The starting design was an 86-residue helical minibinder directed at a DsrE family protein from Thermoplasmatales. All structures and binding effects described here were predicted by computation, and none was measured in a laboratory.

Target sequence: MADKALVIISSGEEAREKALTGIMYAVNAVKYKWLDDVRIIFFGPSEKLILSDDDEIRGNIEVIQKAGIIPTACAAIARDEGIEPKLIEMGIKVEYVGSIISSLIKEGYAVLTF

Starting binder sequence: QFHQYKFIAKFFDSDDFQFIFSAFRRYDSLEKVLKALEERAEEIEDPDKREAFKIFIRFVRENGIEGAKALARELIEEYFERRRQQ

This is the structural model for those sequences.
């Protein structure tokens, strides 16, 4: 029985509301104790989306952080796009995520993608 | 003004910078930020890195959050500049 989730957010600006839905679910699952653990990975166009100068996006990242979730972004995409320092300045971990995702799957995390 | 602190950047990695910037966003007071930074410093095994982290904490205490953000931005720029020169 899965009591832990990995929320992968790939959607970029063209699917902004889908990305926000994933963030909102992750925060609420921790806040209301629906799950024992929630991990958030930004993997794809979402890595640029979360850097947009938008109060809603920035507010949602802050809510994640205040909930005690450490968000992670894929290092390969961050380096290819030249955004690694900006992500770190937002308090986001930048790591190669393939092994992390695979390890969480092996640990029985339910995987949700947005 | 930050020149005398630039040497700290060589002891910090990306996880250290992420923690520092996350603390500024997560906590709503200088005291909570300082407590979080102090707790991390006590977990650092490398004495050179631990001392560098304590120097940063002293700066945060003496200069407040906005000054600390400015220093942290200078330090992360130094860190990435050194990485590009590898």
């Amino acid at each position: 029985m899965a009591d832990k989730a990995l929320v992968i957010i790939s959607s970029g600006e063209e699917a902004r509301e889908k990305a926000l839905t994933g963030i909102m679910y992750a925060v609420n699952a921790v806040k209301y104790k629906w799950l024992d653990d929630v991990r958030i990975i930004f993997f794809g166009p979402s890595e640029k989306l979360i850097l947009s100068d938008d109060d809603e996006i920035r507010g949602n990242i802050e809510v994640i952080q205040k909930a005690g979730i450490i968000p992670t972004a894929c290092a390969a995409i961050a380096r290819d796009e030249g955004i690694e320092p900006k992500l770190i300045e937002m308090g986001i971990k930048v790591e190669y995520v393939g092994s992390i995702i695979s390890s969480l799957i092996k640990e029985g995390y339910a995987v949700l993608t947005f | 003004q930050f020149h005398q602190y630039k040497f700290i950047a060589k002891f910090f990695d990306s996880d250290d910078f992420q923690f520092i910037f996350s603390a500024f966003r997560r906590y709503d007071s200088l005291e909570k930020v300082l407590k979080a930074l102090e707790e991390r410093a006590e977990e650092i095994e490398d004495p050179d890195k631990r001392e560098a982290f304590k120097i940063f904490i002293r700066f945060v205490r003496e200069n407040g959050i906005e000054g600390a953000k400015a220093l942290a931005r200078e330090l992360i720029e130094e860190y990435f500049e050194r990485r590009r020169q590898q």

The binder lay against the target with its second and fifth helices. Helix 2 set Q18, F21 and R25 along target residues I88 to K93, with R25 and R26 also reaching the target's Q65. Helix 5 placed I76, F80 and R83 over the target helix bearing E84, P85 and I88. Every change below was made in the binder, and each mutant was built from the running best and compared with it.

## Mutant 1: F21→K/R83→Y

F21 on helix 2 rested against the target's I88 and E89, while R83 on helix 5 formed a salt bridge with its E84. With lysine and tyrosine in their places, the mutant ranked far lower. No reliable bound arrangement emerged. Putting a charge beside a hydrophobic side chain and removing an ion pair could each have contributed.

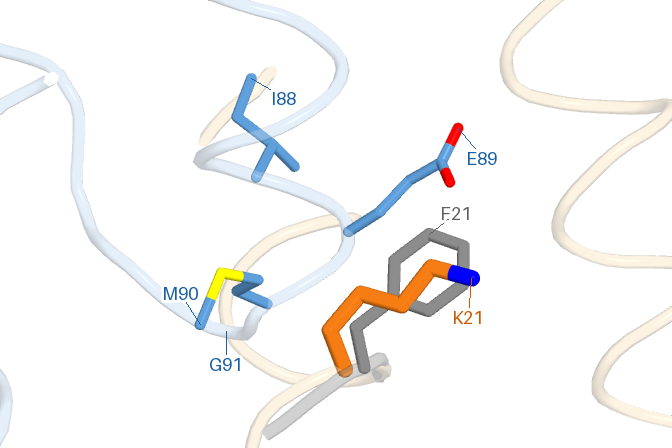
F21→K overlaid on the earlier pose near target I88 and E89, with the old side chain gray, the new one orange and target residues blue. In every panel, a dashed line is a polar contact in that particular model; only those that persist from model to model count as bonds in the text.

## Mutant 2: Q18→I/R25→E

On helix 2, Q18 lay along target G91, I92 and K93, and R25 along Q65 and M90; they hydrogen-bonded to the backbones of G91 and M90, respectively. The double change gave a much poorer predicted binder, which could not be placed with confidence. Although glutamate removed a like-charge pairing with the target's R58, it could not donate arginine's hydrogen bond, one possible cause.

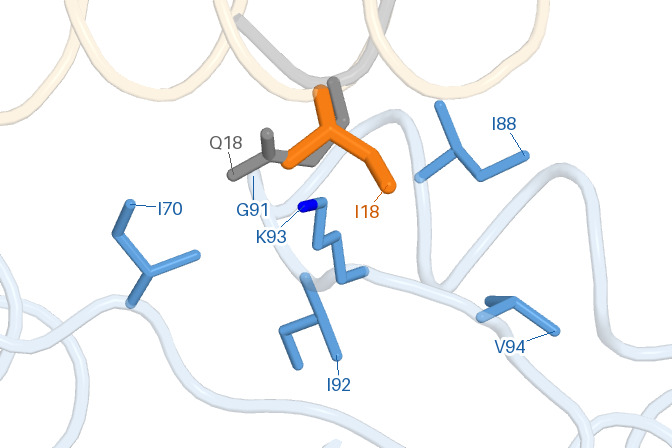
Q18→I overlaid on the earlier pose beside target G91, I92 and K93.

## Mutant 3: D15→W/R26→W

Tryptophan replaced both D15, which sat near the target's similarly charged E95, and R26, which touched its Q65 and G68. This mutant underperformed badly in silico. Its position on the target was uncertain, so contacts offered no explanation, though bulky rings may have fitted these polar surroundings poorly.

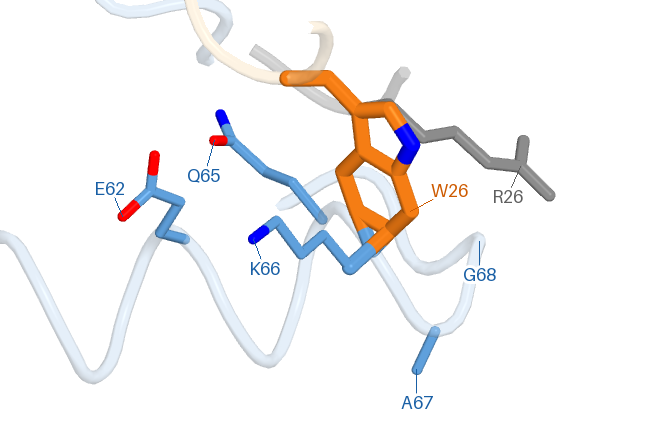
R26→W beside target Q65, K66 and G68.

## Mutant 4: R25→D/F80→L

Aspartate replaced the arginine that reached the target's M90 backbone, and leucine replaced the helix 5 ring covering its E84, P85 and I88. The pair ranked far lower, with no dependable complex. Aspartate was probably too short and chemically unsuited to stand in for R25, but the smaller side chain at 80 may also have mattered.

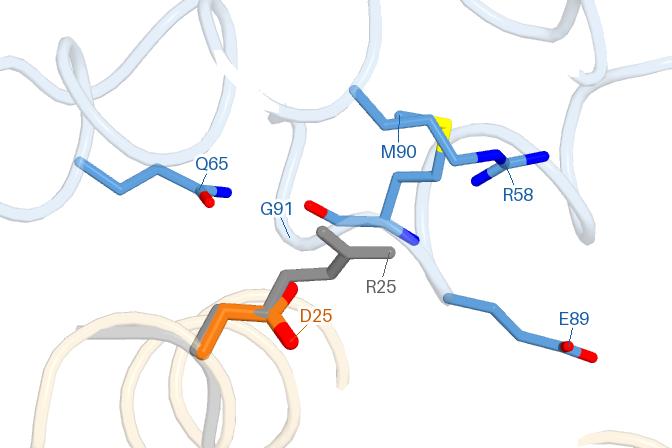
R25→D overlaid on the earlier pose near target R58, Q65 and M90.

## Mutant 5: S22→A/I76→L

S22 on helix 2 only grazed the target's G91, and I76 on helix 5 leaned on its I88. The mutant was a better predicted binder, and both changes were carried forward. A22 settled against target G91, L76 reached P85 as well as I88, and the binder's R73 gained contact with target E89. A small nonpolar residue and a differently branched one apparently made a closer fit, although neither was tested alone.

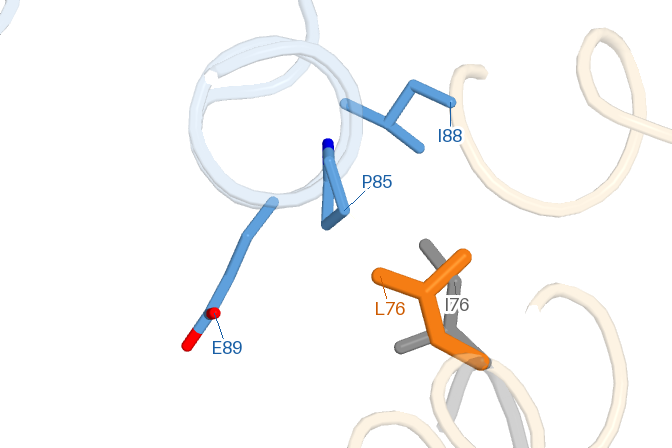
I76→L beside target P85, I88 and E89.

## Mutant 6: D15→E

This change lengthened the acidic side chain near the target's E95 by one carbon. The ranking was essentially unchanged, and D15 stayed. Glutamate faced the same like charge, which probably explained why the extra reach made little difference.

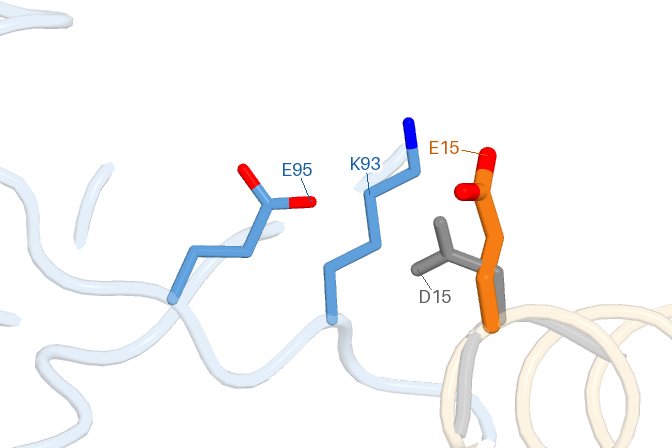
D15→E near target K93 and E95.

## Mutant 7: S14→A

S14 sat on helix 2 at the margin of the interface, just brushing the target's I88. With alanine there, the design outperformed the running best in silico and replaced it. A14 made equally little contact, so the interface did not explain the gain. Alanine favors helices more than serine does and may have steadied helix 2.

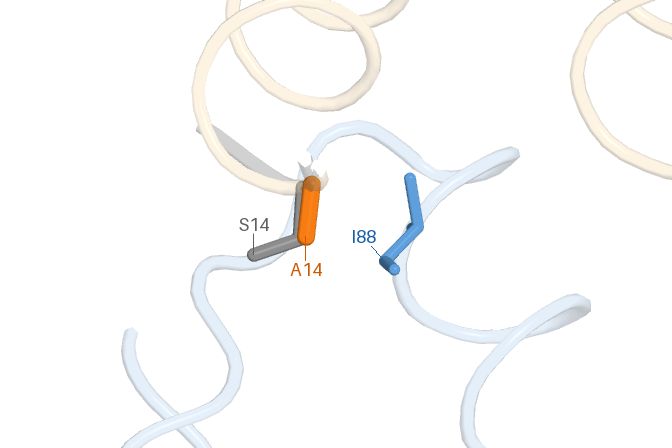
S14→A near target I88.

## Mutant 8: F21→L/R25→A

Both changes trimmed helix 2, where F21 met the target's I88 and E89, and R25 hydrogen-bonded to its Q65 and the backbone of M90. The result was a far poorer predicted binder. L21 kept the ring's partners, but A25 made neither hydrogen bond and scarcely reached the target. The binder's R26 also left target G68, while its L76 picked up E89. Losing the long, polar arginine seemed the likelier cause, though the changes were not separated.

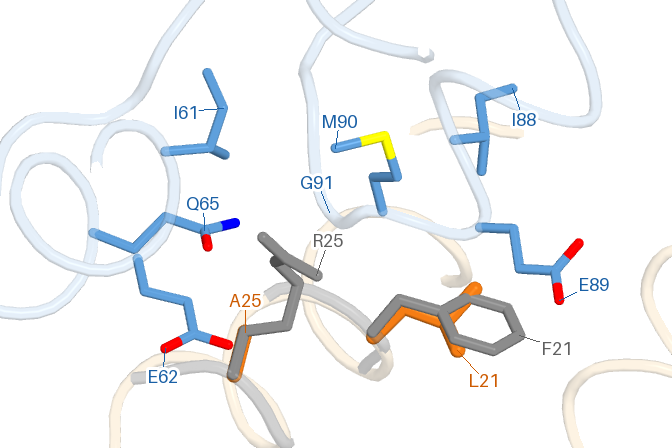
F21→L/R25→A with target Q65, I88, E89 and M90.

## Mutant 9: A14→I/R73→F

A14 lay at the fringe of the target's I88, and R73 on helix 5 formed a salt bridge with its E89. Larger hydrophobic residues at both sites sent the design far lower in the ranking. No trustworthy placement remained. Phenylalanine could not pair with the acid, and β-branched isoleucine may have suited the helix less well than alanine.

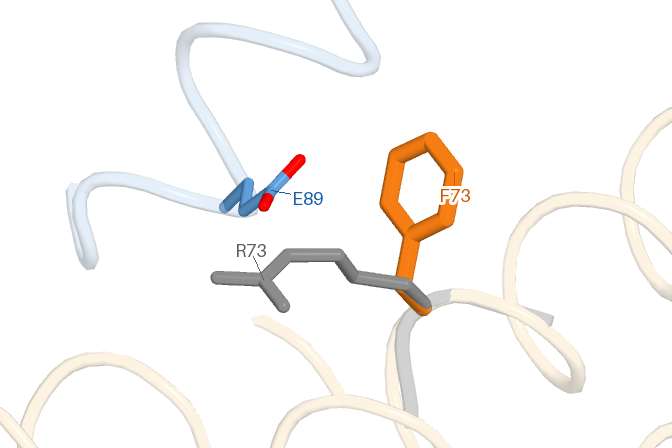
R73→F overlaid on the earlier pose beside target E89.

## Mutant 10: F21→Y/R83→K

This mutant added a hydroxyl to the ring lying on target I88 and E89, and put lysine in place of the arginine paired with target E84. It underperformed in silico. Y21 retained its neighbors, but K83 lost the salt bridge while staying near the target's positive R79, and the binder's R73 no longer lay against E89. Positive charge alone may have been insufficient without arginine's reach, although the hydroxyl could have shared the blame.

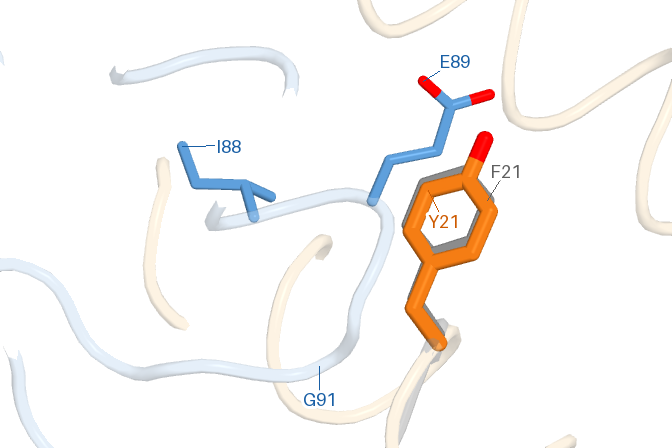
F21→Y beside target I88, E89 and G91.

## Mutant 11: D15→Y/Q18→I

Tyrosine replaced the aspartate near target E95, and isoleucine replaced the glutamine running along target G91 to K93. The mutant ranked much lower. This was despite a new hydrogen bond from Y15 to E95, contact of I18 with target I88 and K93, and contact of the binder's A22 with target I70. These contacts did not explain the drop, though a wholly nonpolar residue at 18 may have suited the target's strand backbone poorly.

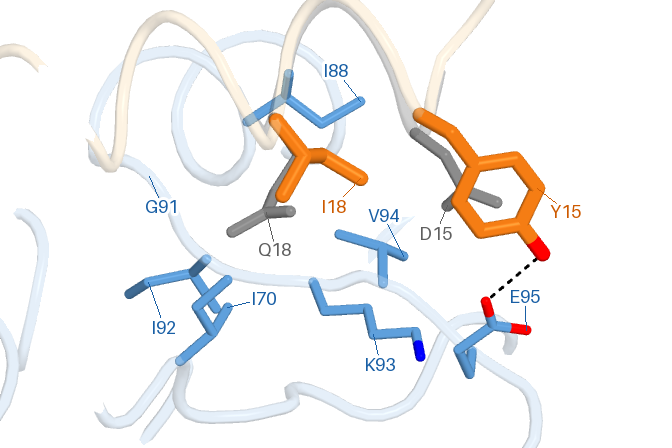
D15→Y/Q18→I with target I88, G91, K93 and E95.

## Mutant 12: F21→M/R83→S

Flexible methionine took over from the ring on target I88 and E89, and serine from the arginine bridging to target E84. A poorer predicted binder resulted. M21 kept the same partners, whereas S83 had no lasting contact with the target. A new salt bridge between the binder's D15 and target K93 apparently did not make up for losing the E84 pairing, the ring, or both.

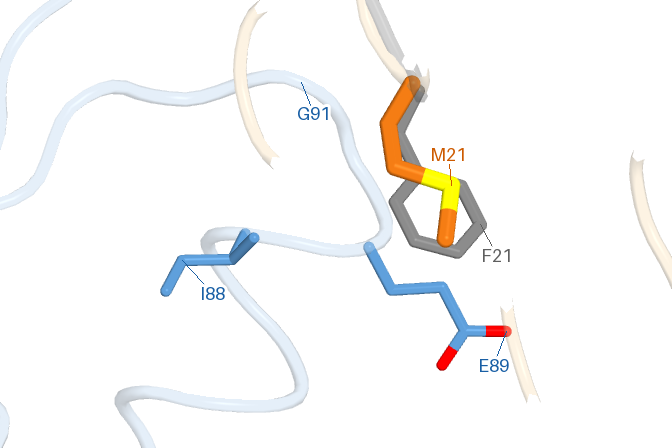
F21→M beside target I88, E89 and G91.

## Mutant 13: Q18→K

Lysine alone replaced the neutral glutamine that hydrogen-bonded to the target's G91 backbone. The design underperformed by a wide margin in silico. K18 still lay along target G91, I92 and K93, without that bond, while the binder's F21 lost target I88 and its R26 lost G68. A positive charge beside K93 may have been repelled, disturbing how helix 2 sat.

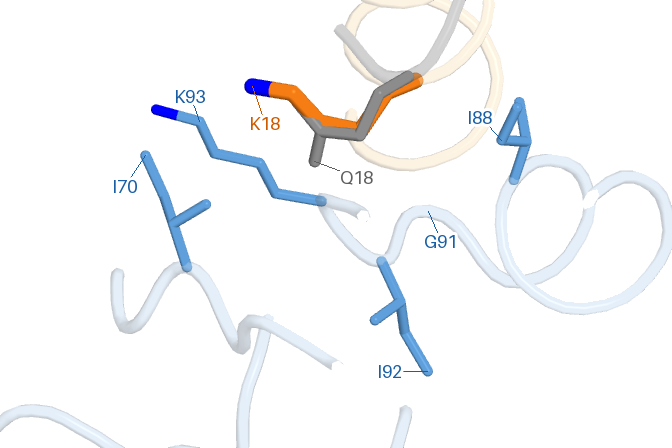
Q18→K beside target G91, I92 and K93.

## Mutant 14: A14→M/F17→I

A14 and F17, about a turn apart on helix 2, each made only glancing contact with the target's I88. Changing both produced a mutant that ranked lower. M14 now pressed on I88, while I17 remained peripheral. The binder's A22 reached target I70 and its R25 bonded to the E89 backbone, but Q18 came away from target G91 and I92. The altered bulk seemed to have redistributed contacts along the helix, with neither change clearly responsible.

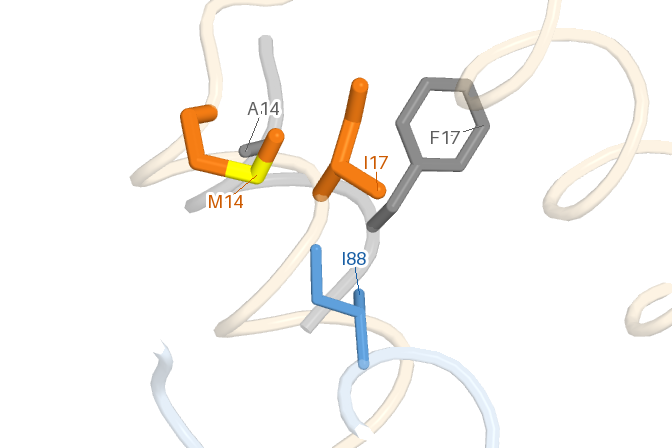
A14→M/F17→I near target I88.

## Mutant 15: F80→E

F80 spread across the target's E84, P85 and I88. Glutamate in its place made a much poorer predicted binder. Only the contact with P85 survived. The likely reason was that an acid gave little cover to the nonpolar proline and isoleucine and brought negative charge toward E84.

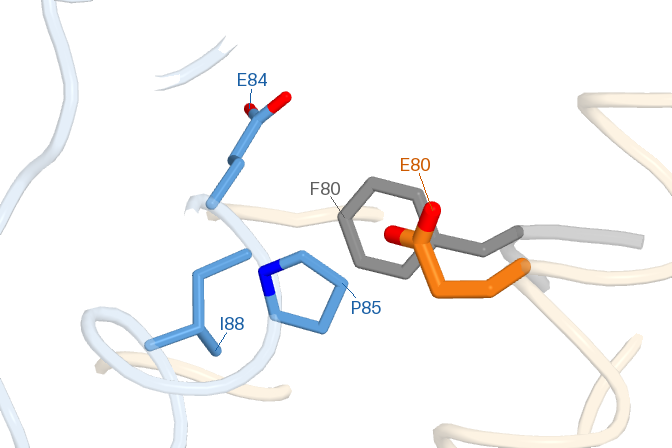
F80→E with target E84, P85 and I88.

## Mutant 16: F17→M

F17, which hardly met the target's I88, became methionine. The mutant fell far below the running best in the ranking. The binder shifted on the target, leaving M17 in faint contact with target G68 and I70 and taking its own R26 off G68. The ring may have supported the binder's shape, which would explain a large effect from a residue with so little direct contact.

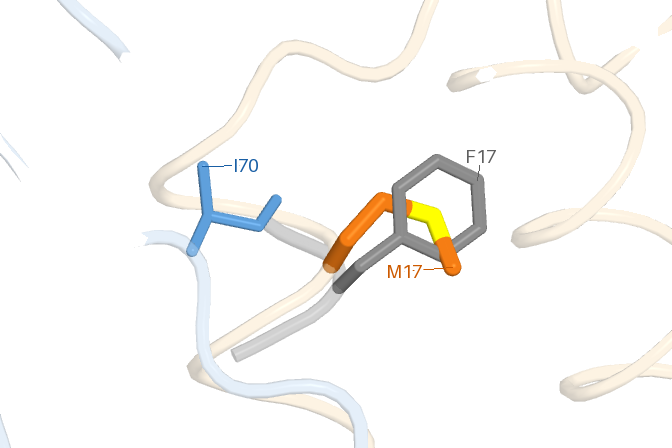
F17→M near target I70, with the old binder overlaid on the new pose.

## Mutant 17: Q18→T/I65→V

Q18 touched target G91, I92 and K93 and bonded to the G91 backbone, whereas the binder's I65, on helix 5, had no persistent target contact. Shortening both gave a design that outperformed in silico and became the running best. T18 touched only K93, and the binder's A22 moved from target G91 to I70. The backbone hydrogen bond was therefore dispensable here. A small polar residue may have let helix 2 settle better, but an internal effect of V65 could not be excluded.

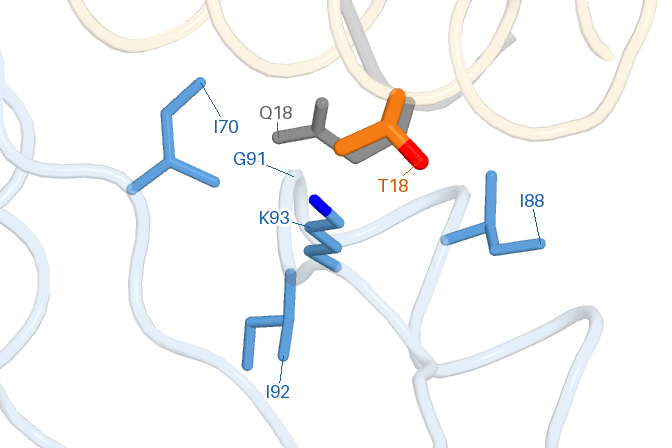
Q18→T with target I70, G91, I92 and K93.

## Mutant 18: F80→M

Methionine replaced the phenylalanine over target E84, P85 and I88. The two designs ranked about level, and F80 was retained. M80 held on to E84 and P85 but not I88. Set beside the glutamate result, this suggested that nonpolar bulk mattered more here than aromaticity.

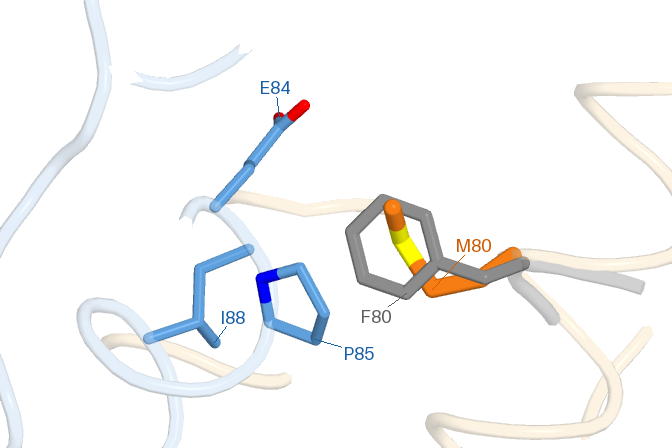
F80→M with target E84, P85 and I88.

## Mutant 19: F21→Y/R83→N

Tyrosine again replaced the ring on target I88 and E89, this time with asparagine replacing the arginine paired with target E84. The mutant was a poorer predicted binder. Y21 kept its partners and T18 gained target I92, but N83 made no stable contact and the binder's R73 ceased to rest against E89. The missing E84 salt bridge was a plausible cause, as was the hydroxyl, since R73 lost that contact in both Y21 mutants.

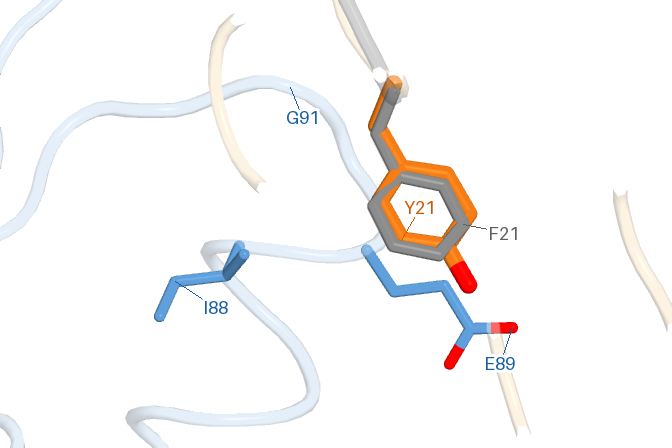
F21→Y near target I88, E89 and G91.

## The overall best and what the target favored

Mutant 17 was the overall best. It carried S14→A/Q18→T/S22→A/I65→V/I76→L, ranked far higher than the start, and had a confidently predicted interface.

Final binder sequence: QFHQYKFIAKFFDADDFTFIFAAFRRYDSLEKVLKALEERAEEIEDPDKREAFKIFIRFVRENGVEGAKALARELLEEYFERRRQQ

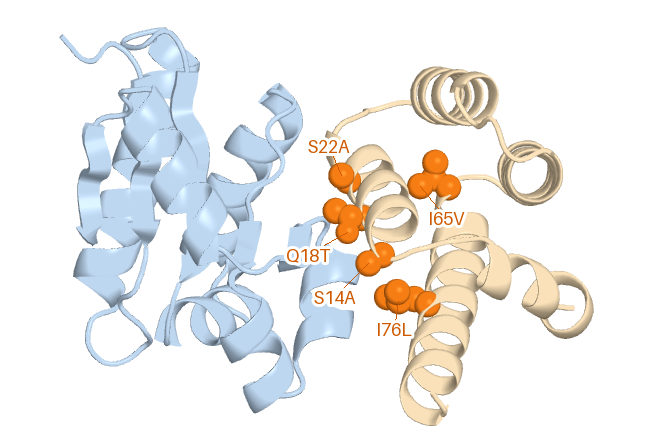
The whole final complex, with the target pale blue, the binder pale orange and side chains that differ from the start as orange spheres.

The predictions favored a hydrophobic center, with binder F21, L76 and F80 covering the target patch around P85 and I88, and methionine tolerated at 80. Binder arginines surrounded it: R25 reached target Q65 and the M90 backbone, R26 lay on K66 and G68, and R73 and R83 paired with E89 and E84, respectively. None of these arginines was changed alone, nor was F21, so their individual importance remained an inference.

Elsewhere on helix 2, the predictions favored small residues, with alanine at 14 and, as parts of paired changes, threonine at 18 and alanine at 22. They also favored keeping F17 despite its slight contact. The clearest things to avoid were lysine at 18, glutamate at 80 and methionine at 17. Every mutant that replaced F21 or an interface arginine, or put a large hydrophobic residue at 14, 15 or 18, was also a poorer predicted binder, even when it gained new contacts.